# Sequence edits to a nanobody against an ACT domain-containing protein

The target is an ACT domain-containing protein from an Alphaproteobacteria bacterium.

Target sequence, numbered from its first residue: MSQFAATVADDNSPATSCFFVHARAEAGVIPRVLELFAKRGLVPTAWRSATSGPDHAMLTIDIRMRGLGSEATDYIAACLRQIVNVEAVLTTQVNATG

Starting nanobody, also numbered sequentially: QVQLVESGGGLVQAGGSLRLSCTASGRTFSISVFAWFRQAPGKEREFLATVRWSTGRTYYMDSVKGRFTISRDKGKNTVYLQMDSLKPEDTAVYYCTALDLLPGPKQYWGQGTQVTVSS

Computed backbone of the complex, before any changes:
């Protein structure tokens, strides 16, 4: 068992982590974001993506993940910020949502 | 460390306008992004708009696009949210947040400013 547990979901946490990803609307962004979750054994509990702005050049991805602590949330956000064409990642934690 | 102070909230009639301000102080040279969120009573905090500090590029929630405008004044370390055509459902506490990248990424929040829109 790794001493680094930041990517493992904590089932005892009622909180939902929300990730707001802002990126250039380039075809590879969504797959790279999904792979980041997949390779950590995480399945987002909700996902919404949309293009916006002139010529649909901007991409927003709203991601929800139950059971992450704040340390794991910050770690995942930092990883997301390293993805090519991702320009910002903001997070919040909310009470559990249905 | 970074401190954020929101101002400009208040009571306004439906159809009216308000401009919120968020001023950053402290070690602010590596802030990369500012954003506005809001939280209405009994609801979860929701994203509204973001601005990338270096470029001025903006991203908006679809529900506020065309009514709300985020902007920045680099000289004052201040970000604004211009809110037009306000509706009672815009009633909420509005929060400014900033992402500071150095020495490692950290997201700071203001204490919030109340906006109340009467019908």
């Amino acid at each position: 068992m790794s001493q680094f547990a930041a990517t493992v979901a904590d089932d005892n946490s009622p909180a939902t982590s929300c990730f707001f990803v802002h990126a250039r609307a380039e075809a590879g962004v969504i797959p790279r974001v999904l792979e980041l979750f997949a390779k950590r054994g995480l399945v987002p509990t909700a996902w919404r993506s949309a293009t916006s702005g002139p010529d649909h050049a901007m991409l927003t991805i709203d991601i929800r993940m139950r059971g992450l602590g704040s340390e794991a949330t910050d770690y995942i956000a930092a990883c997301l910020r390293q993805i090519v064409n991702v320009e910002a990642v903001l997070t919040t934690q909310v009470n559990a949502t249905g | 460390q970074v401190q954020l102070v929101e101002s400009g909230g208040g009571l306004v009639q439906a159809g009216g306008s308000l401009r919120l301000s968020c001023t950053a102080s402290g070690r602010t040279f590596s802030i990369s992004v500012f954003a506005w969120f809001r939280q209405a009573p009994g609801k979860e905090r929701e994203f509204l708009a973001t601005v990338r500090w270096s470029t001025g590029r903006t991203y908006y929630m679809d529900s506020v696009k065309g009514r709300f405008t985020i902007s920045r004044d680099k000289g004052k370390n201040t970000v604004y949210l211009q809110m037009d055509s306000l509706k009672p459902e815009d009633t909420a506490v509005y929060y400014c947040t900033a992402l500071d990248l150095l020495p490692g990424p950290k997201q700071y929040w203001g204490q919030g400013t109340q906006v109340t829109v009467s019908s």

All structures and binding outcomes below are computational predictions, and only experiments could confirm them.

## Round 1: A35L/R57K/Y59W/L99R

The edit changed four binder residues. In CDR1, A35 made slight contact with target L90. In CDR2, R57 formed a salt bridge with target E87 despite lying near the like-charged R24, and Y59 lay against H22 and M58 while hydrogen-bonding to E87 and the backbone of A23. In CDR3, L99 rested on R81. Incorporating A35L/R57K/Y59W/L99R was predicted to reduce affinity greatly, so the starting design remained the current lead. The model did not place the variant reliably, so its contacts explain little. One possible factor is L99R, which set a positive charge where the old residue had met the positive R81.

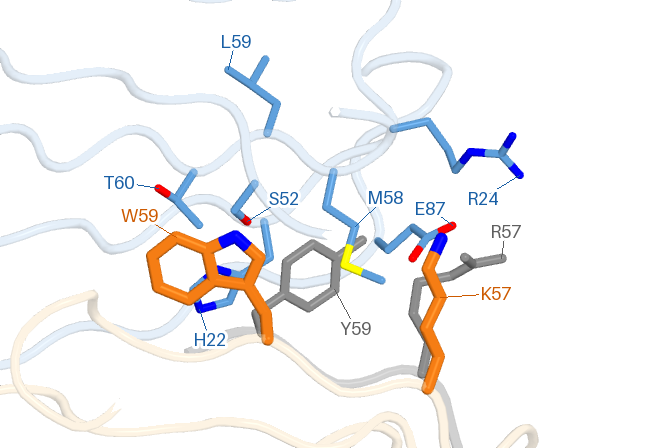
Close-up of Y59W and R57K laid onto the earlier design's pose, with the old side chains gray, the new ones orange and target residues including H22, R24, M58 and E87 blue. Only one of the repeated predictions is pictured each time, with dashes for its possible hydrogen bonds; some don't hold up in repeat predictions, and the text doesn't count them.

## Round 2: V33I/R52Q/R57K/Y59F

This edit kept most side chains close to their original character. CDR1 V33 touched target A88 and L90, and CDR2 R52 lay against E87. R57 and Y59 had the contacts described in round 1. V33I/R52Q/R57K/Y59F was likely a large setback, by prediction, and was not carried forward. I33 kept A88 but not L90, Q52 hydrogen-bonded to E87, and K57 had only faint contact with M58 and E87. F59 still met H22, and also T60, but its hydrogen bonds were gone. Losing the tyrosine hydroxyl probably contributed, though four changes came together.

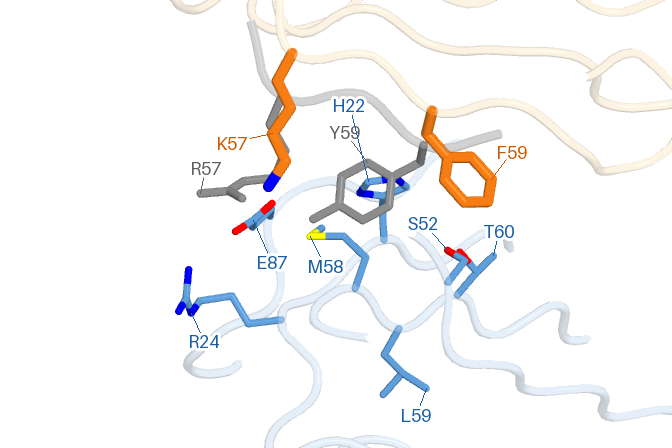
Close-up of Y59F and R57K beside target residues including H22, M58, T60 and E87.

## Round 3: R52Y/R57L

Both positions are in CDR2 and both arginines faced target E87: R52 by simple contact, R57 through a salt bridge, with further contact to M58. Once R52Y/R57L was introduced, the predicted interaction persisted essentially unaltered, and the current lead stayed in place. Y52 lay against E87 and hydrogen-bonded to it, while L57 had no lasting contact with the target. The binder's P105 also settled against R81. The new hydrogen bond from Y52 may have offset the lost salt bridge.

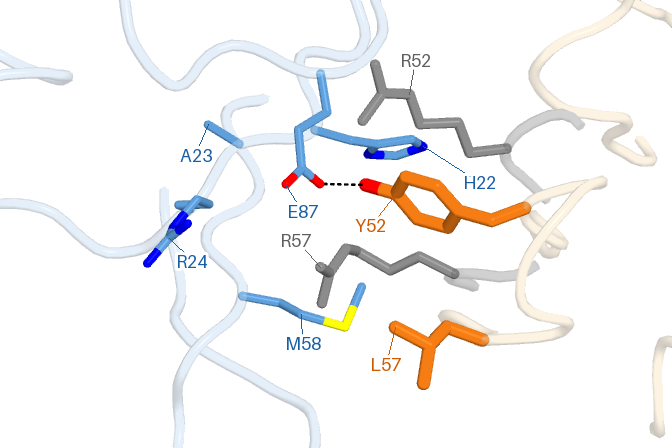
Close-up of R52Y and R57L with target residues H22, A23, R24, M58 and E87.

## Round 4: R57Y/L99Y/P105W/Q107T

Here one CDR2 edit joined three in CDR3. R57 held its salt bridge to target E87, L99 rested on R81, and P105 made marginal contact with R81. Q107 touched L90 and hydrogen-bonded to T91, both to its side chain and to its backbone. Incorporating R57Y/L99Y/P105W/Q107T was predicted to reduce affinity greatly, leaving the current lead unchanged. No dependable placement emerged, so no new contacts can be read. The shorter T107 may have been unable to replace Q107's hydrogen bonds, but the round cannot separate it from the other three changes.

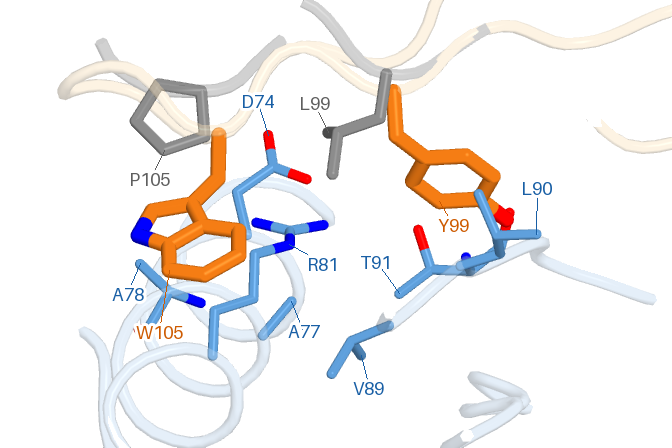
Close-up of P105W and L99Y laid onto the earlier design's pose, near target residues including R81, V89, L90 and T91.

## Round 5: Y59F/P105V

Y59 in CDR2 contacted target H22 and M58 and hydrogen-bonded to E87 and the backbone of A23. P105 in CDR3 only grazed R81. Y59F/P105V was likely a large setback in the model's estimate, and the current lead was retained. F59 kept H22 and M58 and added S52, while V105 made firmer contact with R81. Elsewhere, the binder's R45 gained T92, but T50 lost H22 and R57 lost its packing against E87. The ring contacts survived while the hydroxyl's hydrogen bonds vanished, which suggests that those bonds mattered.

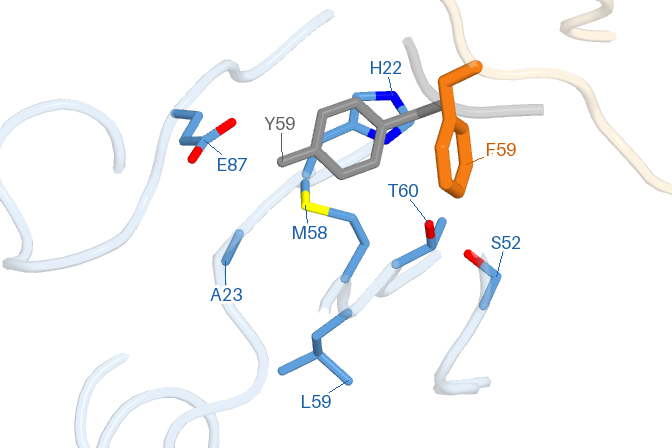
Close-up of Y59F with target residues including H22, A23, M58 and E87.

## Round 6: F29S/L102G

F29 in CDR1 and L102 in CDR3 had no steady contact with the target. Once F29S/L102G was introduced, the predicted interaction strengthened, and the edited design became the current lead. S29 and G102 did not touch the target either, so direct contacts do not explain the gain. Both changes removed bulky hydrophobic side chains, which may have affected the binder itself, but the round does not show which one helped.

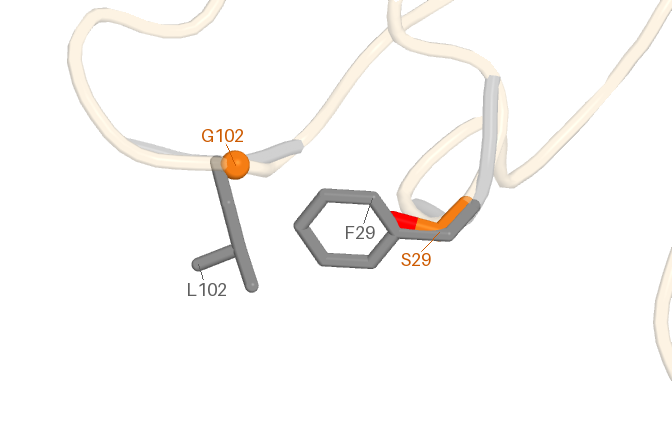
Close-up of F29S and L102G, where no target residue is close enough to be drawn.

## Round 7: P105S

This single edit returned to CDR3, where P105 had no steady target contact in the current lead. Incorporating P105S was predicted to reduce affinity, and P105 was kept. S105 did form a hydrogen bond with target R81. At the same time, V33 lost its contact with L90, T50 its hydrogen bond to H22, and R52 its contact with E87. One new polar contact probably did not make up for three losses elsewhere.

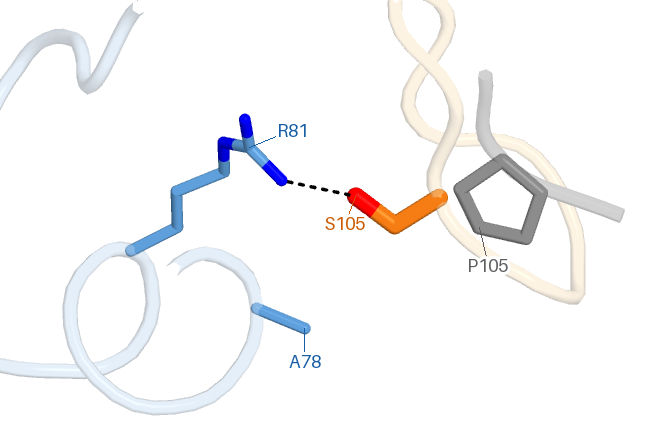
Close-up of P105S with target residues A78 and R81.

## Round 8: T50V/R57Q/T58H/Y59E

All four edits fell in CDR2. T50 hydrogen-bonded to target H22 and also touched L90, R57 bridged to E87, and T58 brushed M58. Y59 contacted H22, A23, M58 and T60 and kept its two hydrogen bonds. T50V/R57Q/T58H/Y59E was likely a large setback, as predicted, and was dropped. V50 and H58 had no steady contacts, Q57 only skimmed E87, and E59 kept M58 alone. E59 also put a negative charge where the old tyrosine had met the negative E87, a plausible source of repulsion.

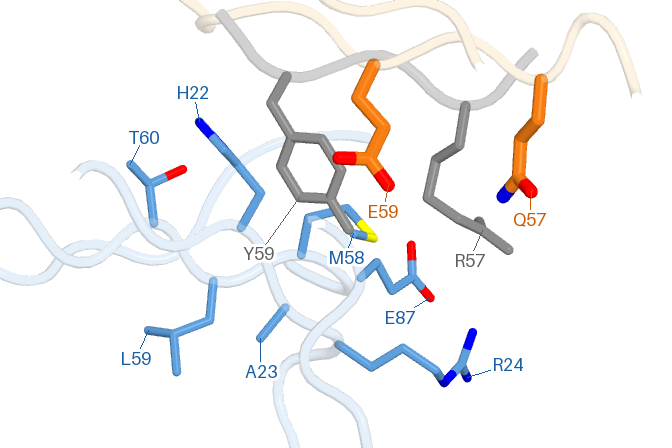
Close-up of Y59E and R57Q with target residues including H22, R24, M58 and E87.

## Round 9: T50N/R57V

This CDR2 pair again replaced T50, with its hydrogen bond to target H22, and R57, with its salt bridge to E87. Once T50N/R57V was introduced, the predicted interaction weakened sharply, and the current lead stood. N50 had only slight contact with H22 and L90, and V57 had none that lasted. The unedited Y59 also lost its hydrogen bonds to E87 and the backbone of A23. That knock-on loss may explain much of the drop, since losing the R57 salt bridge had been tolerated alongside Y52 in round 3.

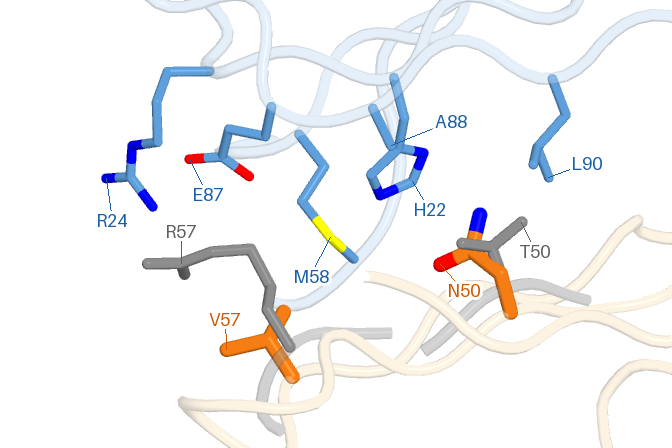
Close-up of T50N and R57V with target residues including H22, R24, E87 and L90.

## Round 10: A35I/R52N

A35, in CDR1, made slight contact with target L90, and R52, in CDR2, lay against E87. Incorporating A35I/R52N was predicted to reduce affinity greatly, so neither change was kept. The variant had no trustworthy placement, and its contacts cannot account for the result. The added bulk of I35 may have been hard to fit, as may also have been true of L35 in round 1, but neither round tested position 35 alone.

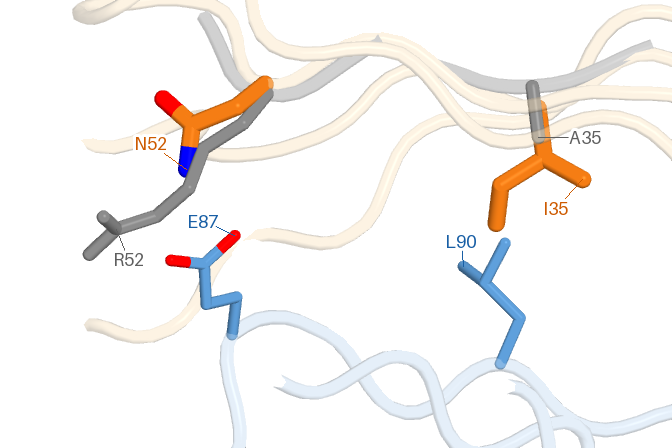
Close-up of R52N and A35I laid onto the earlier design's pose, with target residues E87 and L90.

## Round 11: Y59E

Here Y59E was tested by itself. In the current lead, Y59 touched target H22, A23, M58 and T60 and hydrogen-bonded to E87 and the backbone of A23. Y59E was likely a large setback, according to the prediction, and Y59 was retained. E59 kept contact only with H22, and neighboring T50 lost both its hydrogen bond to H22 and its packing there. With no other edit present, the loss belongs to Y59E. It fits the removal of an aromatic ring and the placing of an acid near the acidic E87.

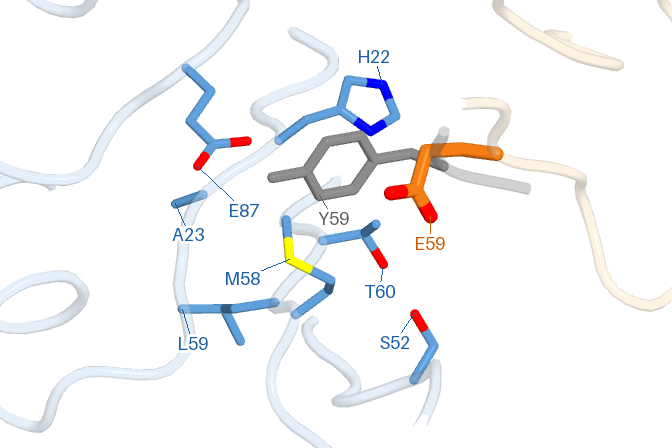
Close-up of Y59E with target residues including H22, A23, M58 and E87.

## Round 12: R52V

R52 in CDR2 lay against target E87 without forming a salt bridge. Once R52V was introduced, the predicted interaction strengthened, and V52 entered the current lead. V52 had only light contact with E87, and Y59 gave up its contact with T60, so the contacts do not show the source of the gain. A small hydrophobic side chain may simply cost less to bury here than a charged one without a firm partner.

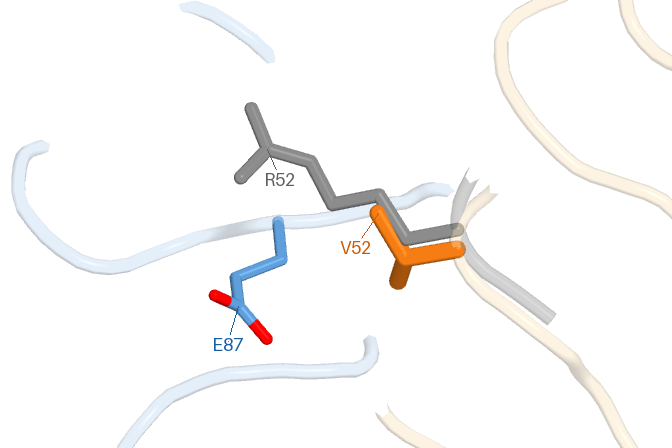
Close-up of R52V with target residue E87.

## Round 13: T50D/R57I/Y59R/L101M

Three CDR2 edits were combined with one in CDR3. T50 hydrogen-bonded to target H22, R57 bridged to E87, Y59 held its ring contacts and two hydrogen bonds, and L101 rested on R81. Incorporating T50D/R57I/Y59R/L101M was predicted to reduce affinity greatly, and the current lead was unchanged. The binder shifted on the target. D50 met L90, I57 met M58, M101 stayed on R81, and R59 touched T60 and formed a salt bridge with D62. F47 lost H22. The new salt bridge evidently did not offset the losses in the model, perhaps because the tyrosine's ring and hydroxyl were both gone.

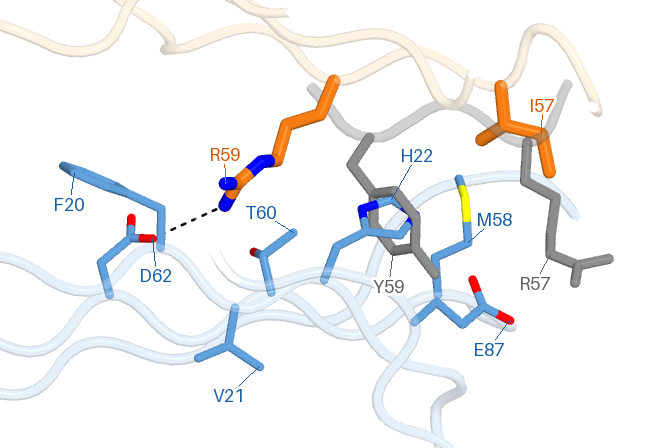
Close-up of Y59R and R57I with target residues including H22, M58, D62 and E87.

## Round 14: T50Q/V52H/L101Q/Q107S

This edit spanned CDR2 and CDR3. T50 hydrogen-bonded to target H22, V52 touched E87 lightly, and L101 rested on R81. Q107 contacted L90 and hydrogen-bonded to T91 through both its side chain and its backbone. T50Q/V52H/L101Q/Q107S was likely a large setback, on the model's reckoning, and was not adopted. The model settled on no reliable arrangement. S107 is much shorter than glutamine and may not have reached the same partners, but any of the four changes could have contributed.

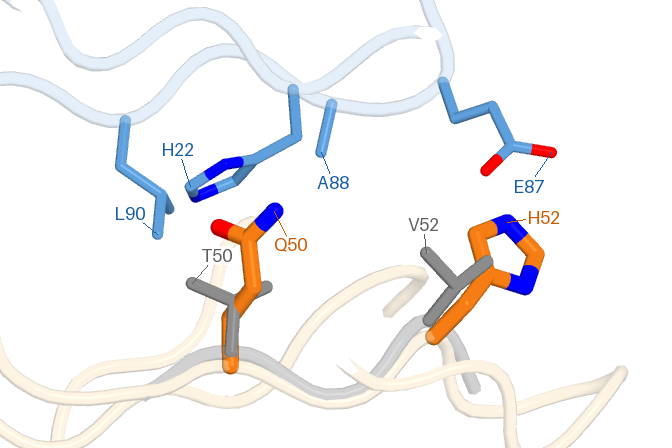
Close-up of T50Q and V52H laid onto the earlier design's pose, with target residues H22, E87, A88 and L90.

## Round 15: V33A/F34M/L99Y/P105S

CDR1 V33 touched target A88 and L90, while its neighbor F34 had no steady contact. In CDR3, L99 rested on R81 and P105 made no lasting contact. Once V33A/F34M/L99Y/P105S was introduced, the predicted interaction strengthened, and all four changes joined the current lead. Y99 kept R81, added V89 and L90, and hydrogen-bonded to the backbone of V89. A33 had only faint contact with A88, and M34 and S105 had none that lasted. A35 and T50 gained L90 and V52 gained firmer contact with E87, while R57 lost M58. The larger, hydrogen-bonding Y99 offers the clearest likely reason, though the round does not isolate it.

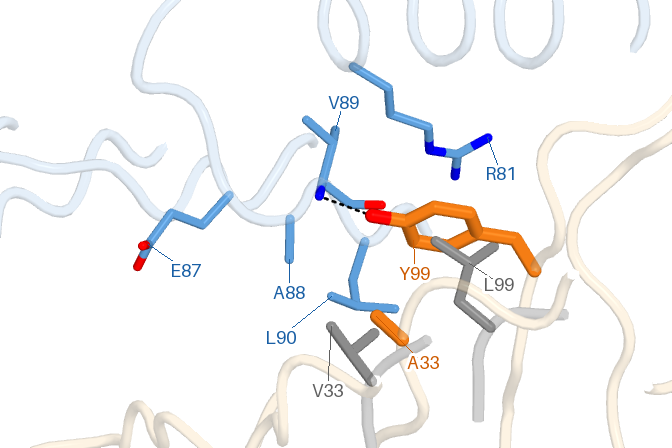
Close-up of L99Y and V33A with target residues R81, E87, A88, V89 and L90.

## Round 16: Q107E

This was a single CDR3 edit. In the current lead, Q107 hydrogen-bonded to the side chains of target R81 and T91 and to the backbone of T91, and it lay against L90 and T91. Incorporating Q107E was predicted to reduce affinity greatly, and Q107 remained. The variant's placement was too uncertain to reveal new contacts. A negative charge might have been expected to suit the positive R81, so matching charge alone does not explain the result. The neutral amide probably suited this mixed set of partners better.

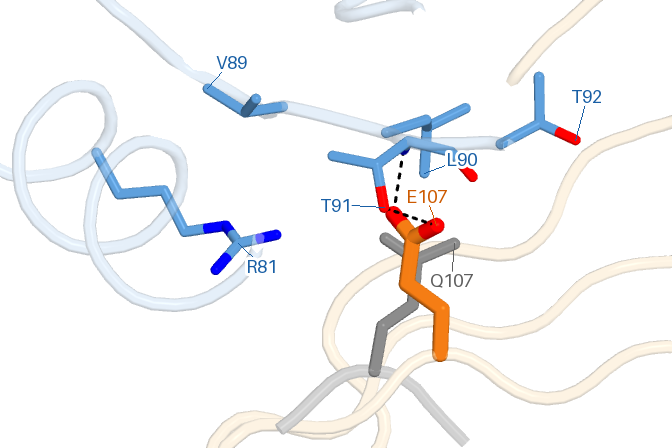
Close-up of Q107E with target residues R81, V89, L90, T91 and T92.

## Round 17: Y59K/Q107M

Y59 contacted target H22 and M58 and hydrogen-bonded to E87 and the backbone of A23. Q107 had the R81, L90 and T91 contacts described in round 16. Y59K/Q107M was likely a large setback, by the model's estimate, and the current lead was kept. Again, no placement could be trusted. K59 could in principle have paired with E87, but it lacks an aromatic ring, and M107 lacks the amide. Either loss may have contributed.

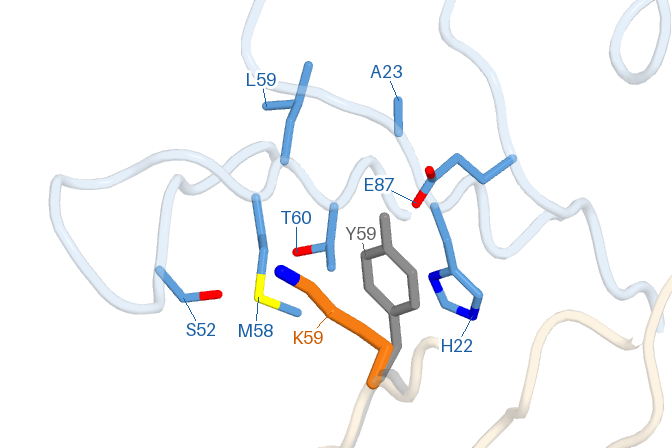
Close-up of Y59K laid onto the earlier design's pose, with target residues including H22, A23, M58 and E87.

## Round 18: R57D/L101F

R57 in CDR2 kept its salt bridge to target E87 while sitting near the like-charged R24, and L101 in CDR3 rested on R81. Once R57D/L101F was introduced, the predicted interaction weakened sharply, and the edit was rejected. The model gave no dependable contacts for either new residue. D57 reversed the charge facing E87, so repulsion is a reasonable inference, but L101F may also have played a part.

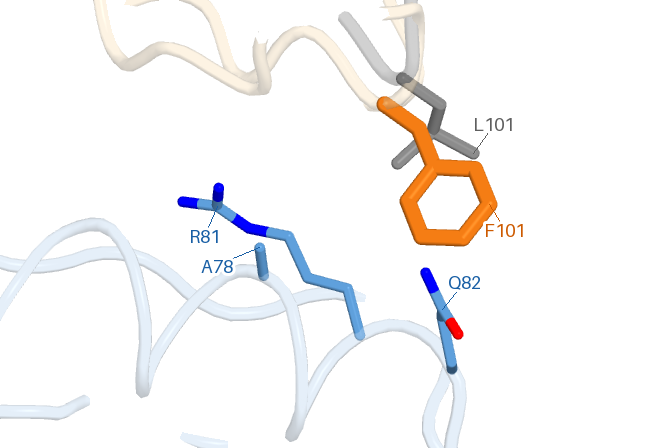
Close-up of L101F laid onto the earlier design's pose, with target residues A78, R81 and Q82.

## Final design

The best design was the lead from round 15, which combined F29S/L102G, R52V and V33A/F34M/L99Y/P105S. It was predicted to bind far more strongly than the starting nanobody.

Final sequence: QVQLVESGGGLVQAGGSLRLSCTASGRTSSISAMAWFRQAPGKEREFLATVVWSTGRTYYMDSVKGRFTISRDKGKNTVYLQMDSLKPEDTAVYYCTAYDLGPGSKQYWGQGTQVTVSS

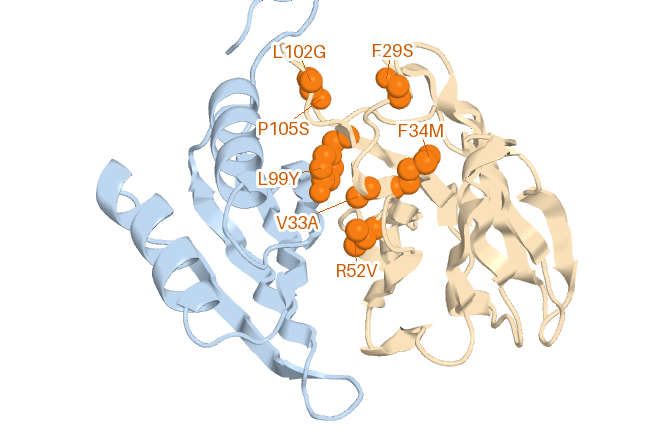
The whole final complex, with the target pale blue, the binder pale orange and the side chains that differ from the start shown as orange spheres.

## What this target wants from a binder

The predictions most clearly favored tyrosine at binder position 59. Its ring lay against target H22 and M58, and its hydroxyl served E87 and the backbone of A23. Every replacement tried was predicted to do much worse, and Y59E did so alone. Phenylalanine, tested only in combinations, kept ring contacts but lost the hydrogen bonds.

Q107 was the other strong anchor, linking R81, L90 and T91. Q107E alone was predicted to be highly damaging, and the T, S and M replacements failed in combinations. A neutral amide is the safest choice.

Near E87, the two arginines behaved differently. R52V helped on its own, so position 52 did not need a charge. R57 supplied a salt bridge, yet R57L was tolerated alongside R52Y. Keeping R57 is prudent, but its necessity was not shown.

T50, which contacted H22 and L90, was best left as a small polar residue, although its replacements were always tested with other edits. The same caution applies to L101 against R81, and to A35, where larger residues appeared only in unsuccessful combinations.

At position 99, tyrosine looked promising beside R81, V89 and L90, though it succeeded in one combination and failed in another. P105S likewise depended on context: it was harmful alone in an earlier lead but present in the best design. Finally, F29S/L102G showed that edits away from the interface can improve a prediction without a visible contact to explain why.